# Swap by swap: a three-helix minibinder against a Nudix hydrolase domain

Target, a Nudix hydrolase domain-containing protein from Patescibacteria group: MKFKRLPFKEFMEIYRKVPRAAVDVIVVSKKGFLLTKRAIPPFKGMWHIPGGTILFMESVKHAINRITKEELGIKLKDIKHLGVIEYLNDEDRHTVSNSYLATIRSGKLRGSEQGKEIKFFKKTPQKFISEQKRFINKYLHVIEDYLS
Starting binder, 67 residues: NKNLKTPAMRKQFNRLMGHLDFAGVVKLGYIPDSVMRTVDEYLKEKGLSEEEREIVKEALIEEVRKH

A model of the two together, with the target as the first chain:
């Protein structure tokens, strides 16, 4: 099945009025949790959890794998749901994101054009998207214990 | 962008970049005319003047072309 994106006019009409469903993927290794640095506005130069929109009729599992391949060039294993991140800061955009832990199965880890810089962290950095920073800090012990 | 001199222009630029990214327009590397018409309608709804809207639209074009 091909997953279609909406024409922009229709996209704006819908997603200004309804929550957008998304996933965030926290890739974990012995070096910590992986963040990408945004290369485009909004929040250019800030670290963030790789993630993206679940497309219409796309399963969560398919979305996780598609986004991870696109943004990081890897395949995942040990995928575990961690929790929900809510983005309520913008009057015209509401996102509800399912956050997952995972480890690397295969592939050569790299960034993408929209987030070329990647780095593993043991602690949350200063330049980090606020909702995600709070979420990581809340679950830091769970993330640390994931590989233990 | 240095031309985004008011908070209103910067706010709408950043918000629209988010929408364009989520909708898959940034990946195209250019902004189709139909998308730009929708952008202009949105900026008008948000109360930007014609001059402000042109500045924001040019900044969007420049940013999307980079990526």
């Amino acid at each position: 099945m091909k997953f279609k994106r909406l024409p922009f006019k229709e996209f704006m009409e819908i997603y200004r009025k309804v929550p957008r469903a998304a996933v965030d993927v926290i890739v974990v290794s012995k070096k910590g949790f992986l963040l990408t640095k945004r290369a485009i506005p909004p929040f250019k130069g800030m670290w963030h959890i790789p993630g993206g929109t679940i497309l219409f009729m796309e399963s969560v599992k398919h979305a996780i794998n598609r986004i991870t391949k696109e943004e990081l060039g890897i395949k995942l294993k040990d995928i575990k749901h961690l929790g929900v991140i809510e983005y309520l800061n913008d009057e015209d955009r509401h996102t509800v994101s399912n956050s997952y832990l995972a480890t690397i199965r295969s592939g050569k880890l790299r960034g993408s054009e929209q987030g070329k810089e990647i780095k593993f962290f043991k602690k949350t950095p200063q330049k980090f998207i606020s909702e995600q920073k709070r979420f990581i800090n809340k679950y830091l012990h769970v993330i640390e214990d994931y590989l233990s | 962008n240095k031309n985004l001199k008011t908070p209103a222009m910067r706010k709408q630029f950043n918000r629209l970049m988010g929408h364009l990214d989520f909708a898959g327009v940034v990946k195209l590397g250019y902004i189709p005319d139909s998308v730009m018409r929708t952008v202009d309608e949105y900026l008008k709804e948000k109360g930007l003047s014609e001059e402000e809207r042109e500045i924001v639209k040019e900044a969007l074009i420049e940013e999307v072309r980079k990526h």

The target site has four neighbouring patches. F8, F11 and M12 form a greasy strip on a helix, with K9 and R16 beside them. R20, R38 and R93 add positive charge, D90, E91 and D92 make an acidic loop, and I40, P41 and P42 form a mostly nonpolar loop next to K44.

Binder helix 1 does most of the touching. Its F13 and M17 sit on target P41, R15 pairs with the acidic loop, and L20 and A23 reach F8. Helix 2 brings V35 to F8 and sets E41, E45 and K46 among charged target residues. Helix 3 and the tail add E63 and H67 near P41 and I40.

Nobody has measured any of this: the structures are models, and every "stronger" or "weaker" below is a computed prediction. Each mutant is compared with the reference, meaning the best design so far.

## 1. R15M + V35R

R15M + V35R vs. the reference: predicted to be much weaker, so the reference stays. In the reference, binder R15 makes salt bridges with target D90, E91 and D92, while V35 rests on F8. The mutant has no reliably modelled placement, so its new contacts can't be read. Probably the uncharged methionine gives up the pairing with the acidic loop, and arginine is a poor match for F8. The two swaps come together, so the blame can't be divided.

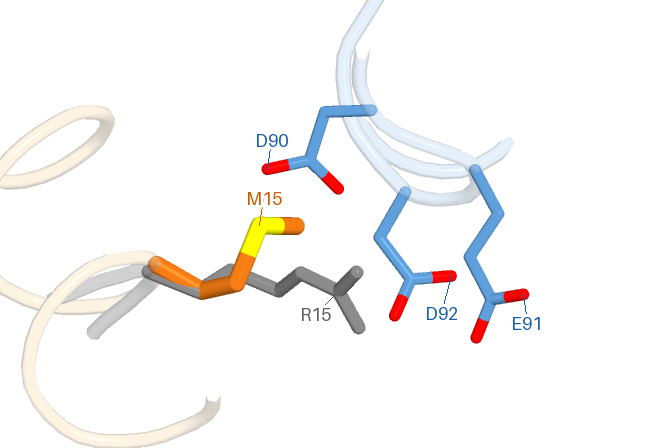
Close-up of R15M laid onto the earlier design's pose, with the old side chain in gray, the new one in orange and target residues D90, E91 and D92 in blue. Dashes in these pictures mark polar contacts in a single prediction; the text counts only contacts that most of the models share.

## 2. M17K

If the binder undergoes M17K, its complex with the target is predicted to form far less readily; the reference keeps M17. That methionine, on helix 1, packs against target P41. The model doesn't settle on a trustworthy pose for K17, so there is no new contact to interpret. A likely reason is that a charged side chain replaces a nonpolar one at a nonpolar loop.

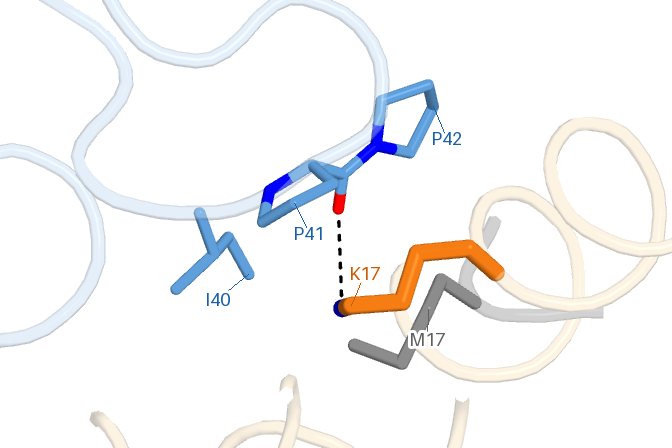
Close-up of M17K with target residues I40, P41 and P42.

## 3. N14Q

The N14Q mutant shows essentially unchanged predicted binding, and the reference stays. N14 sits on helix 1 and only grazes target P41 and P42. The longer glutamine settles against P42. Both side chains are polar and uncharged, so the swap probably adds reach without changing the chemistry much.

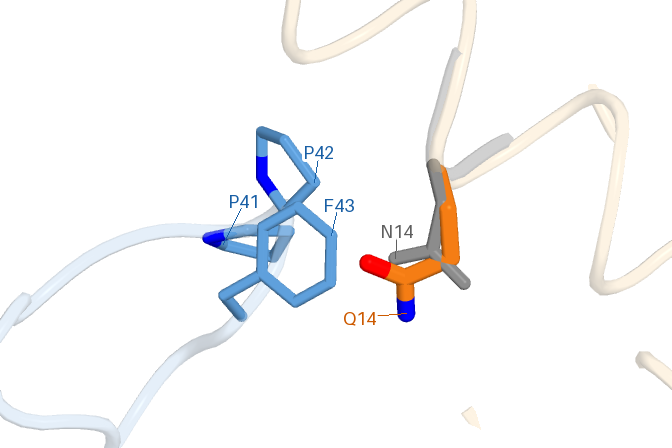
Close-up of N14Q with target residues P41, P42 and F43.

## 4. E63K

E63K vs. the reference: predicted to be about equivalent, so E63 stays. This helix 3 residue packs on target P41 with either side chain. K63 also comes near K44, a like charge, and H67 loses its contact with A39. You might expect reversing the charge to cost more; perhaps the retained P41 contact matters more than the charge here.

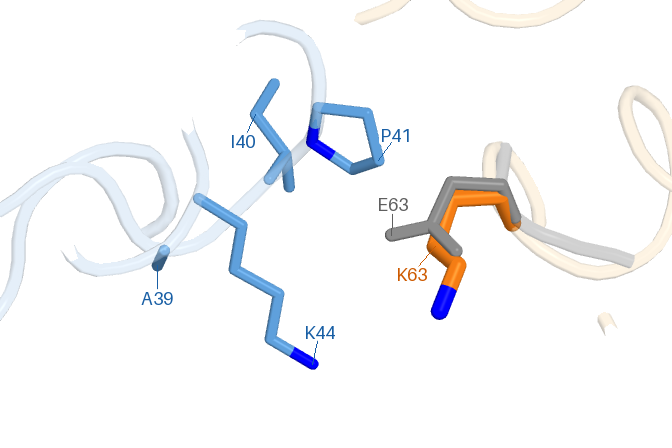
Close-up of E63K with target residues A39, I40, P41 and K44.

## 5. L16F

If the binder undergoes L16F, its complex is predicted to form about as readily, and the reference is kept. L16 on helix 1 just reaches target M12, whereas F16 packs on both F8 and M12. Around it, H19 gains contact and a hydrogen bond with D92, but R15 loses its salt bridges with D90 and E91, and Y42 loses its hydrogen bond to D92. The extra aromatic contact may simply be offset by those polar losses.

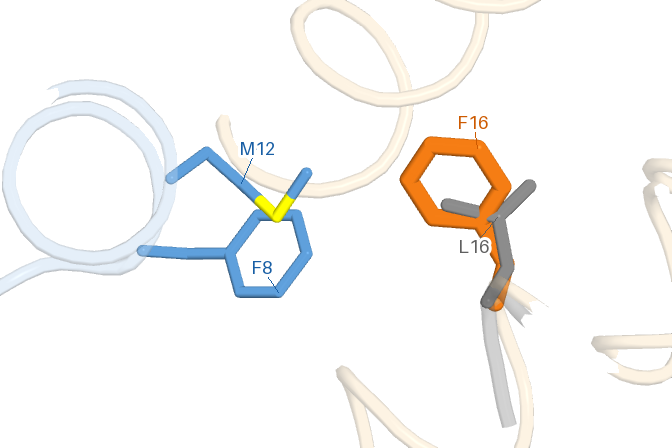
Close-up of L16F with target residues F8 and M12.

## 6. E63D

The E63D mutant shows reduced predicted binding, so E63 stays again. D63 keeps both the negative charge and the packing on target P41, so the listed contacts don't explain the drop. Aspartate is shorter than either glutamate or the lysine of E63K, so side-chain length may matter more than charge at this spot.

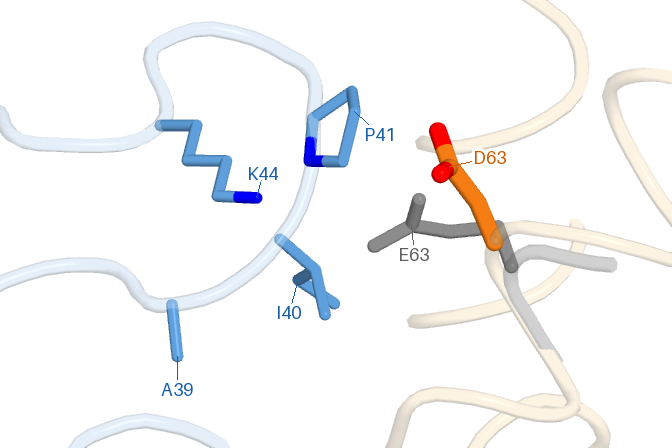
Close-up of E63D with target residues A39, I40, P41 and K44.

## 7. D21E

D21E vs. the reference: predicted to be stronger, and E21 is carried forward. D21 on helix 1 packs on target I40 but has no charged partner. E21 keeps I40 and adds a salt bridge with R38. The likely gain is reach: the same negative charge on a longer side chain now meets an arginine.

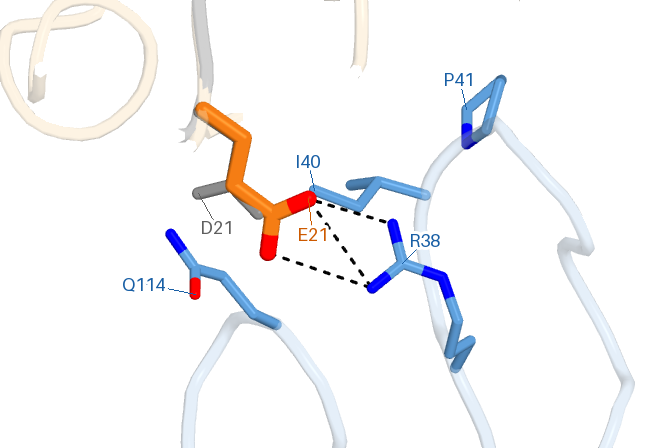
Close-up of D21E with target residues R38, I40, P41 and Q114.

## 8. E45W

If the binder undergoes E45W, its complex is predicted to form less readily; the reference keeps E45. This helix 2 glutamate makes a salt bridge with target R16. W45 still packs on R16, but it has no charge to offer, and Y42 loses its own packing there. Trading a charge pair for aromatic contact probably doesn't pay at this arginine.

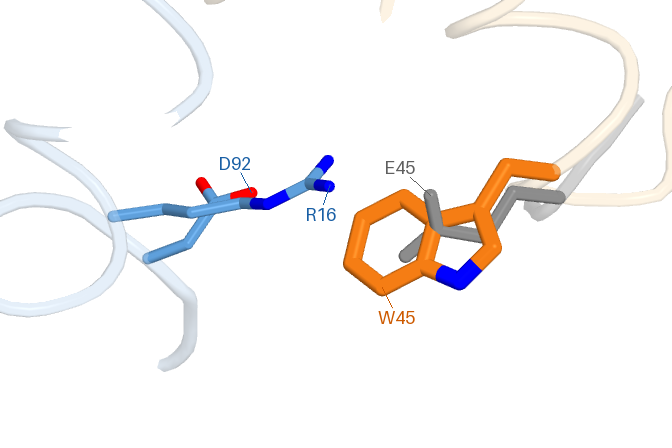
Close-up of E45W with target residues R16 and D92.

## 9. T38D + H67I

The T38D + H67I mutant shows reduced predicted binding, and neither swap is kept. On helix 2, D38 still packs on target F8 and K9, and its side chain hydrogen-bonds to the K9 backbone, but nearby E41 loses its salt bridge with K9. In the tail, I67 packs on I40 just as H67 does. The lost charge pair may contribute, though this pairing can't show which swap does the harm.

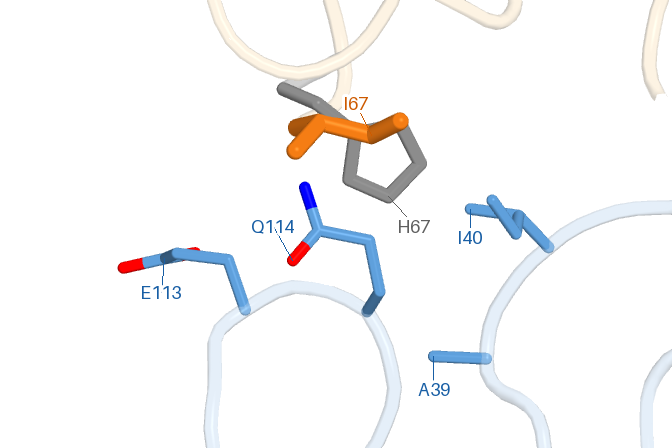
Close-up of H67I with target residues A39, I40, E113 and Q114.

## 10. F22H

F22H vs. the reference: predicted to be stronger, and H22 joins E21 in the new reference. F22, on helix 1, packs on target R20 and R93. H22 packs on F11 and R20, hydrogen-bonds to R20, and makes a hydrogen bond to T53 through its own backbone. A polar ring probably suits this arginine-lined spot better than a purely nonpolar one.

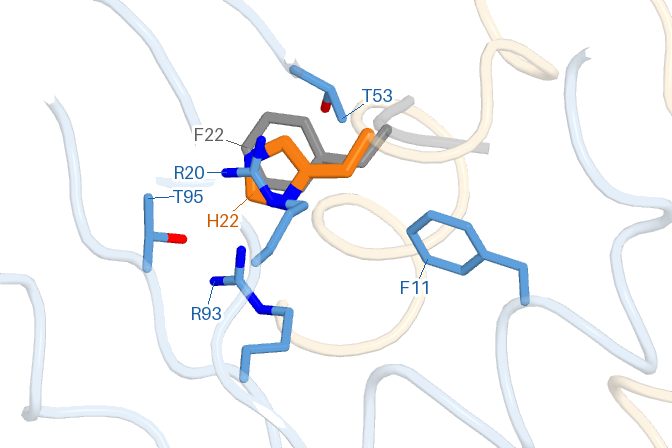
Close-up of F22H with target residues F11, R20, T53, R93 and T95.

## 11. K11H + M17F

If the binder undergoes K11H + M17F, its complex is predicted to form less readily, so the reference stays. Both positions are on helix 1. H11 loses K11's salt bridge with target E91 and finds no steady replacement, while F17 keeps P41 and adds I40. The contact loss is at position 11, but that doesn't prove it is the cause; the bulkier ring at 17 could also be at fault.

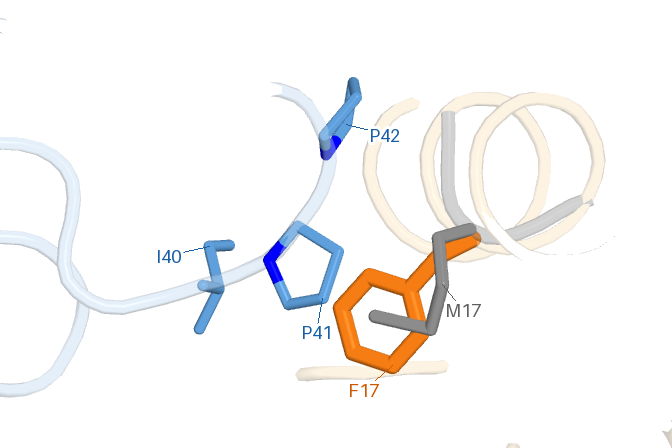
Close-up of M17F with target residues I40, P41 and P42.

## 12. K46I

The K46I mutant shows reduced predicted binding, and K46 stays. This helix 2 lysine makes a salt bridge with target D92, even with R16's like charge close by. I46 has no steady target contact, and Y42 loses its packing on D92 as well. The simplest reading is that an uncharged side chain has nothing to offer the acidic loop.

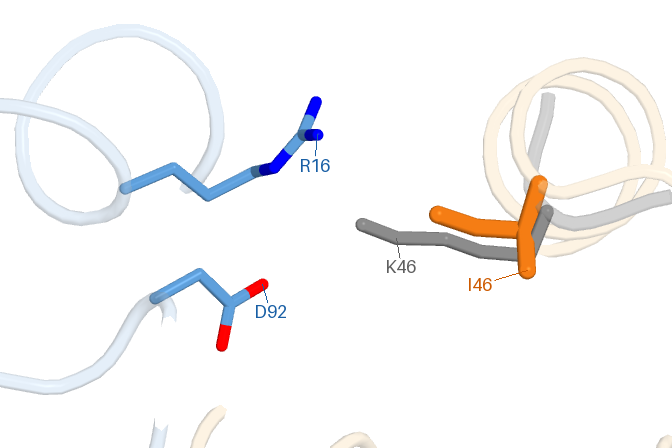
Close-up of K46I with target residues R16 and D92.

## 13. H22D + K46R

H22D + K46R vs. the reference: predicted to be stronger, and both swaps are carried forward. D22 keeps the packing on target F11 and R20 and the backbone hydrogen bond to T53, and gains salt bridges with R20 and R93. R46 makes salt bridges with E91 and D92, where K46 had only D92. Both swaps plausibly help by matching opposite charges, but nothing here separates their shares.

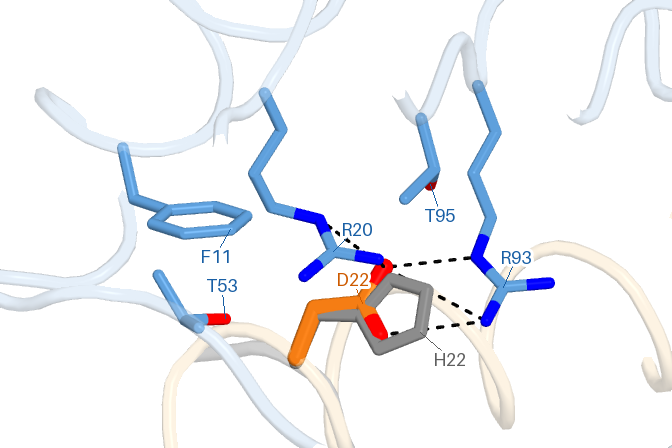
Close-up of H22D with target residues F11, R20, T53, R93 and T95.

## 14. H19L

If the binder undergoes H19L, its complex is predicted to form about as readily, and the reference keeps H19. On helix 1, both side chains pack on target F8, M12 and R93. L19 gives up the hydrogen bond to D92, and a few salt bridges nearby drop out too. The shared nonpolar contact probably carries most of this position's value.

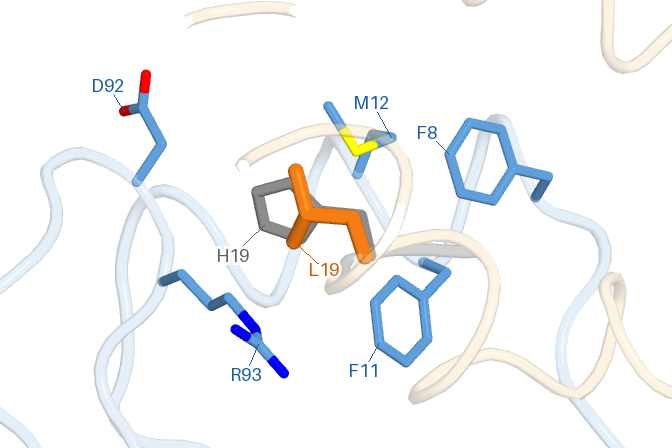
Close-up of H19L with target residues F8, F11, M12, D92 and R93.

## 15. H67Q

The H67Q mutant shows roughly unchanged predicted binding, so H67 stays. In the tail, H67 packs on target A39, I40 and E113, and its side chain hydrogen-bonds to the E113 backbone. Q67 only brushes I40, E113 and Q114. Losing that much contact at little predicted cost suggests the tail contributes modestly.

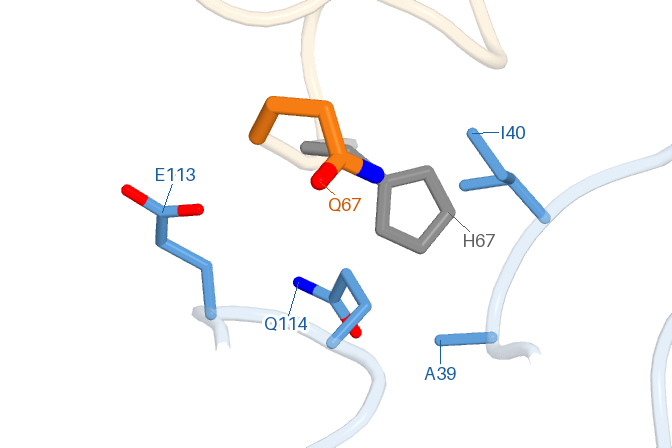
Close-up of H67Q with target residues A39, I40, E113 and Q114.

## 16. V35L

V35L vs. the reference: predicted to be weaker, and V35 stays. L35, on helix 2, still packs on target F8, so the contacts don't account for the drop. E63 loses its salt bridge with K44, but so do H19L and H67Q, which hold level. Leucine's extra size may fit less well here.

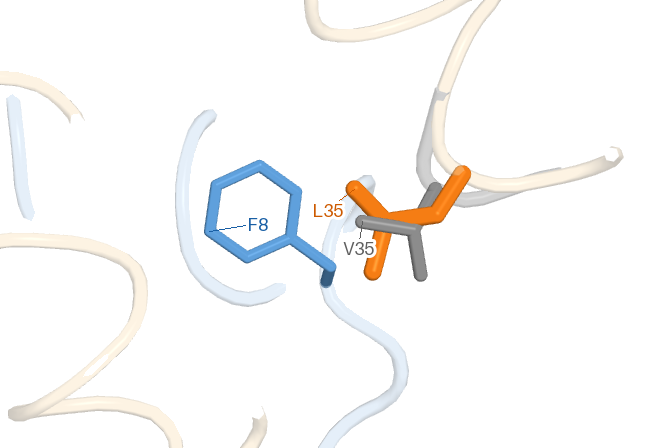
Close-up of V35L with target residue F8.

## 17. F13V + D22I

If the binder undergoes F13V + D22I, its complex is predicted to form less readily, so neither swap is kept. On helix 1, V13 loses F13's packing on target P41. I22 still packs on F11 and R20, but the salt bridges with R20 and R93 are gone, and its backbone now hydrogen-bonds to R5 instead of T53. Losing a negative charge between two arginines is a likely cost, though F13V may share the blame.

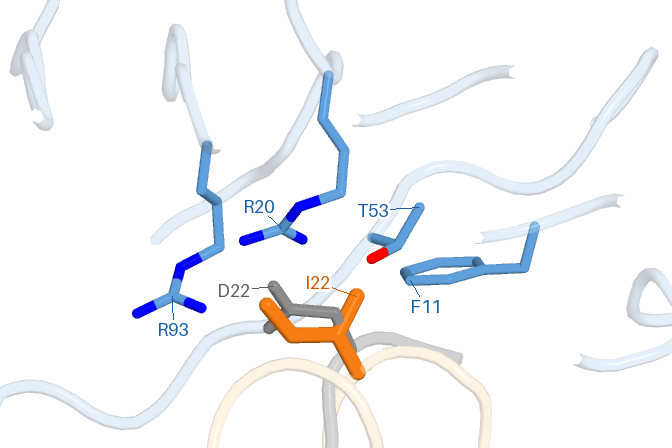
Close-up of D22I with target residues F11, R20, T53 and R93.

## 18. K11Q

The K11Q mutant shows about the same predicted binding, and the reference keeps K11. Q11 loses the salt bridge with target E91 and has no steady contact in its place. That pairing therefore looks dispensable, perhaps because R15 and R46 also bring positive charge to the acidic loop. It also makes the same loss a less convincing explanation for K11H + M17F.

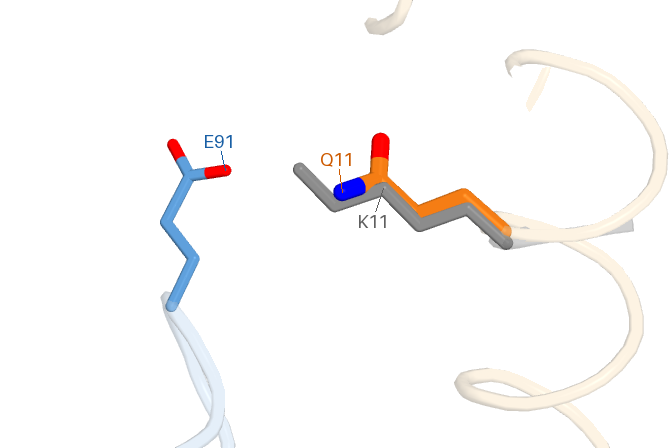
Close-up of K11Q with target residue E91.

## 19. F13A + H67Y

F13A + H67Y vs. the reference: predicted to be about equivalent, so the reference stands. A13 is too small to keep F13's packing on target P41. Y67 packs on I40 and K116 but gives up A39 and E113, while M17 and V26 pick up contact with I40. Those gains may offset the losses, so this pair doesn't prove that F13 is idle.

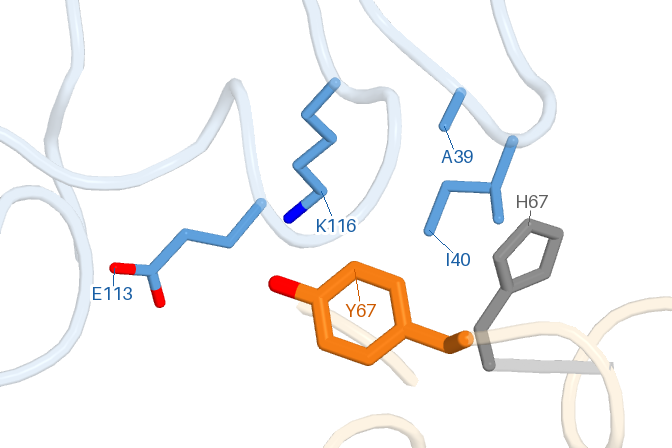
Close-up of H67Y with target residues A39, I40, E113 and K116.

## The best design

The overall best is the reference set by H22D + K46R. It differs from the start by D21E, F22D and K46R, and is predicted to be far stronger, with a confidently modelled interface.

Final binder: NKNLKTPAMRKQFNRLMGHLEDAGVVKLGYIPDSVMRTVDEYLKERGLSEEEREIVKEALIEEVRKH

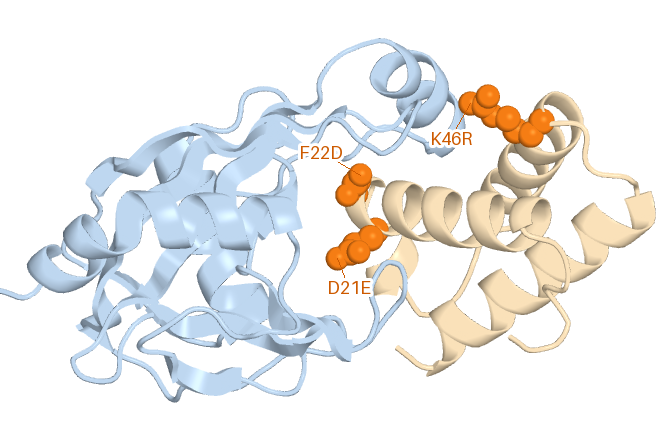
The whole final complex, with the target in pale blue, the binder in pale orange and the side chains that differ from the start as orange spheres.

## What this target wants from a binder

The predictions favor charge matching around a nonpolar core. Helix 1 carries most of it. Position 21 wants a negative side chain long enough to reach target R38, so glutamate beats aspartate. Position 22 faces R20 and R93: histidine improves on phenylalanine, and aspartate does better still, though it arrives with K46R. Positive charge suits positions 15 and 46 opposite D90, E91 and D92; the evidence is cleaner at 46, since R15 is only tested alongside V35R.

Keep position 17 nonpolar, preferably methionine, because lysine there is predicted to be very costly. Keep valine at 35, where even leucine loses ground, and glutamate at 45 to pair with R16. At 63, glutamate and lysine are equivalent but aspartate is worse. T38 is best left alone, although its only test is confounded by H67I.

Positions 11, 14, 16, 19 and 67 tolerate at least one replacement each, so they look like poor places to seek large gains. F13 remains unresolved. Above all, avoid uncharged side chains where a salt bridge does the work at 45 or 46, and avoid putting charge against the P41 loop at 17.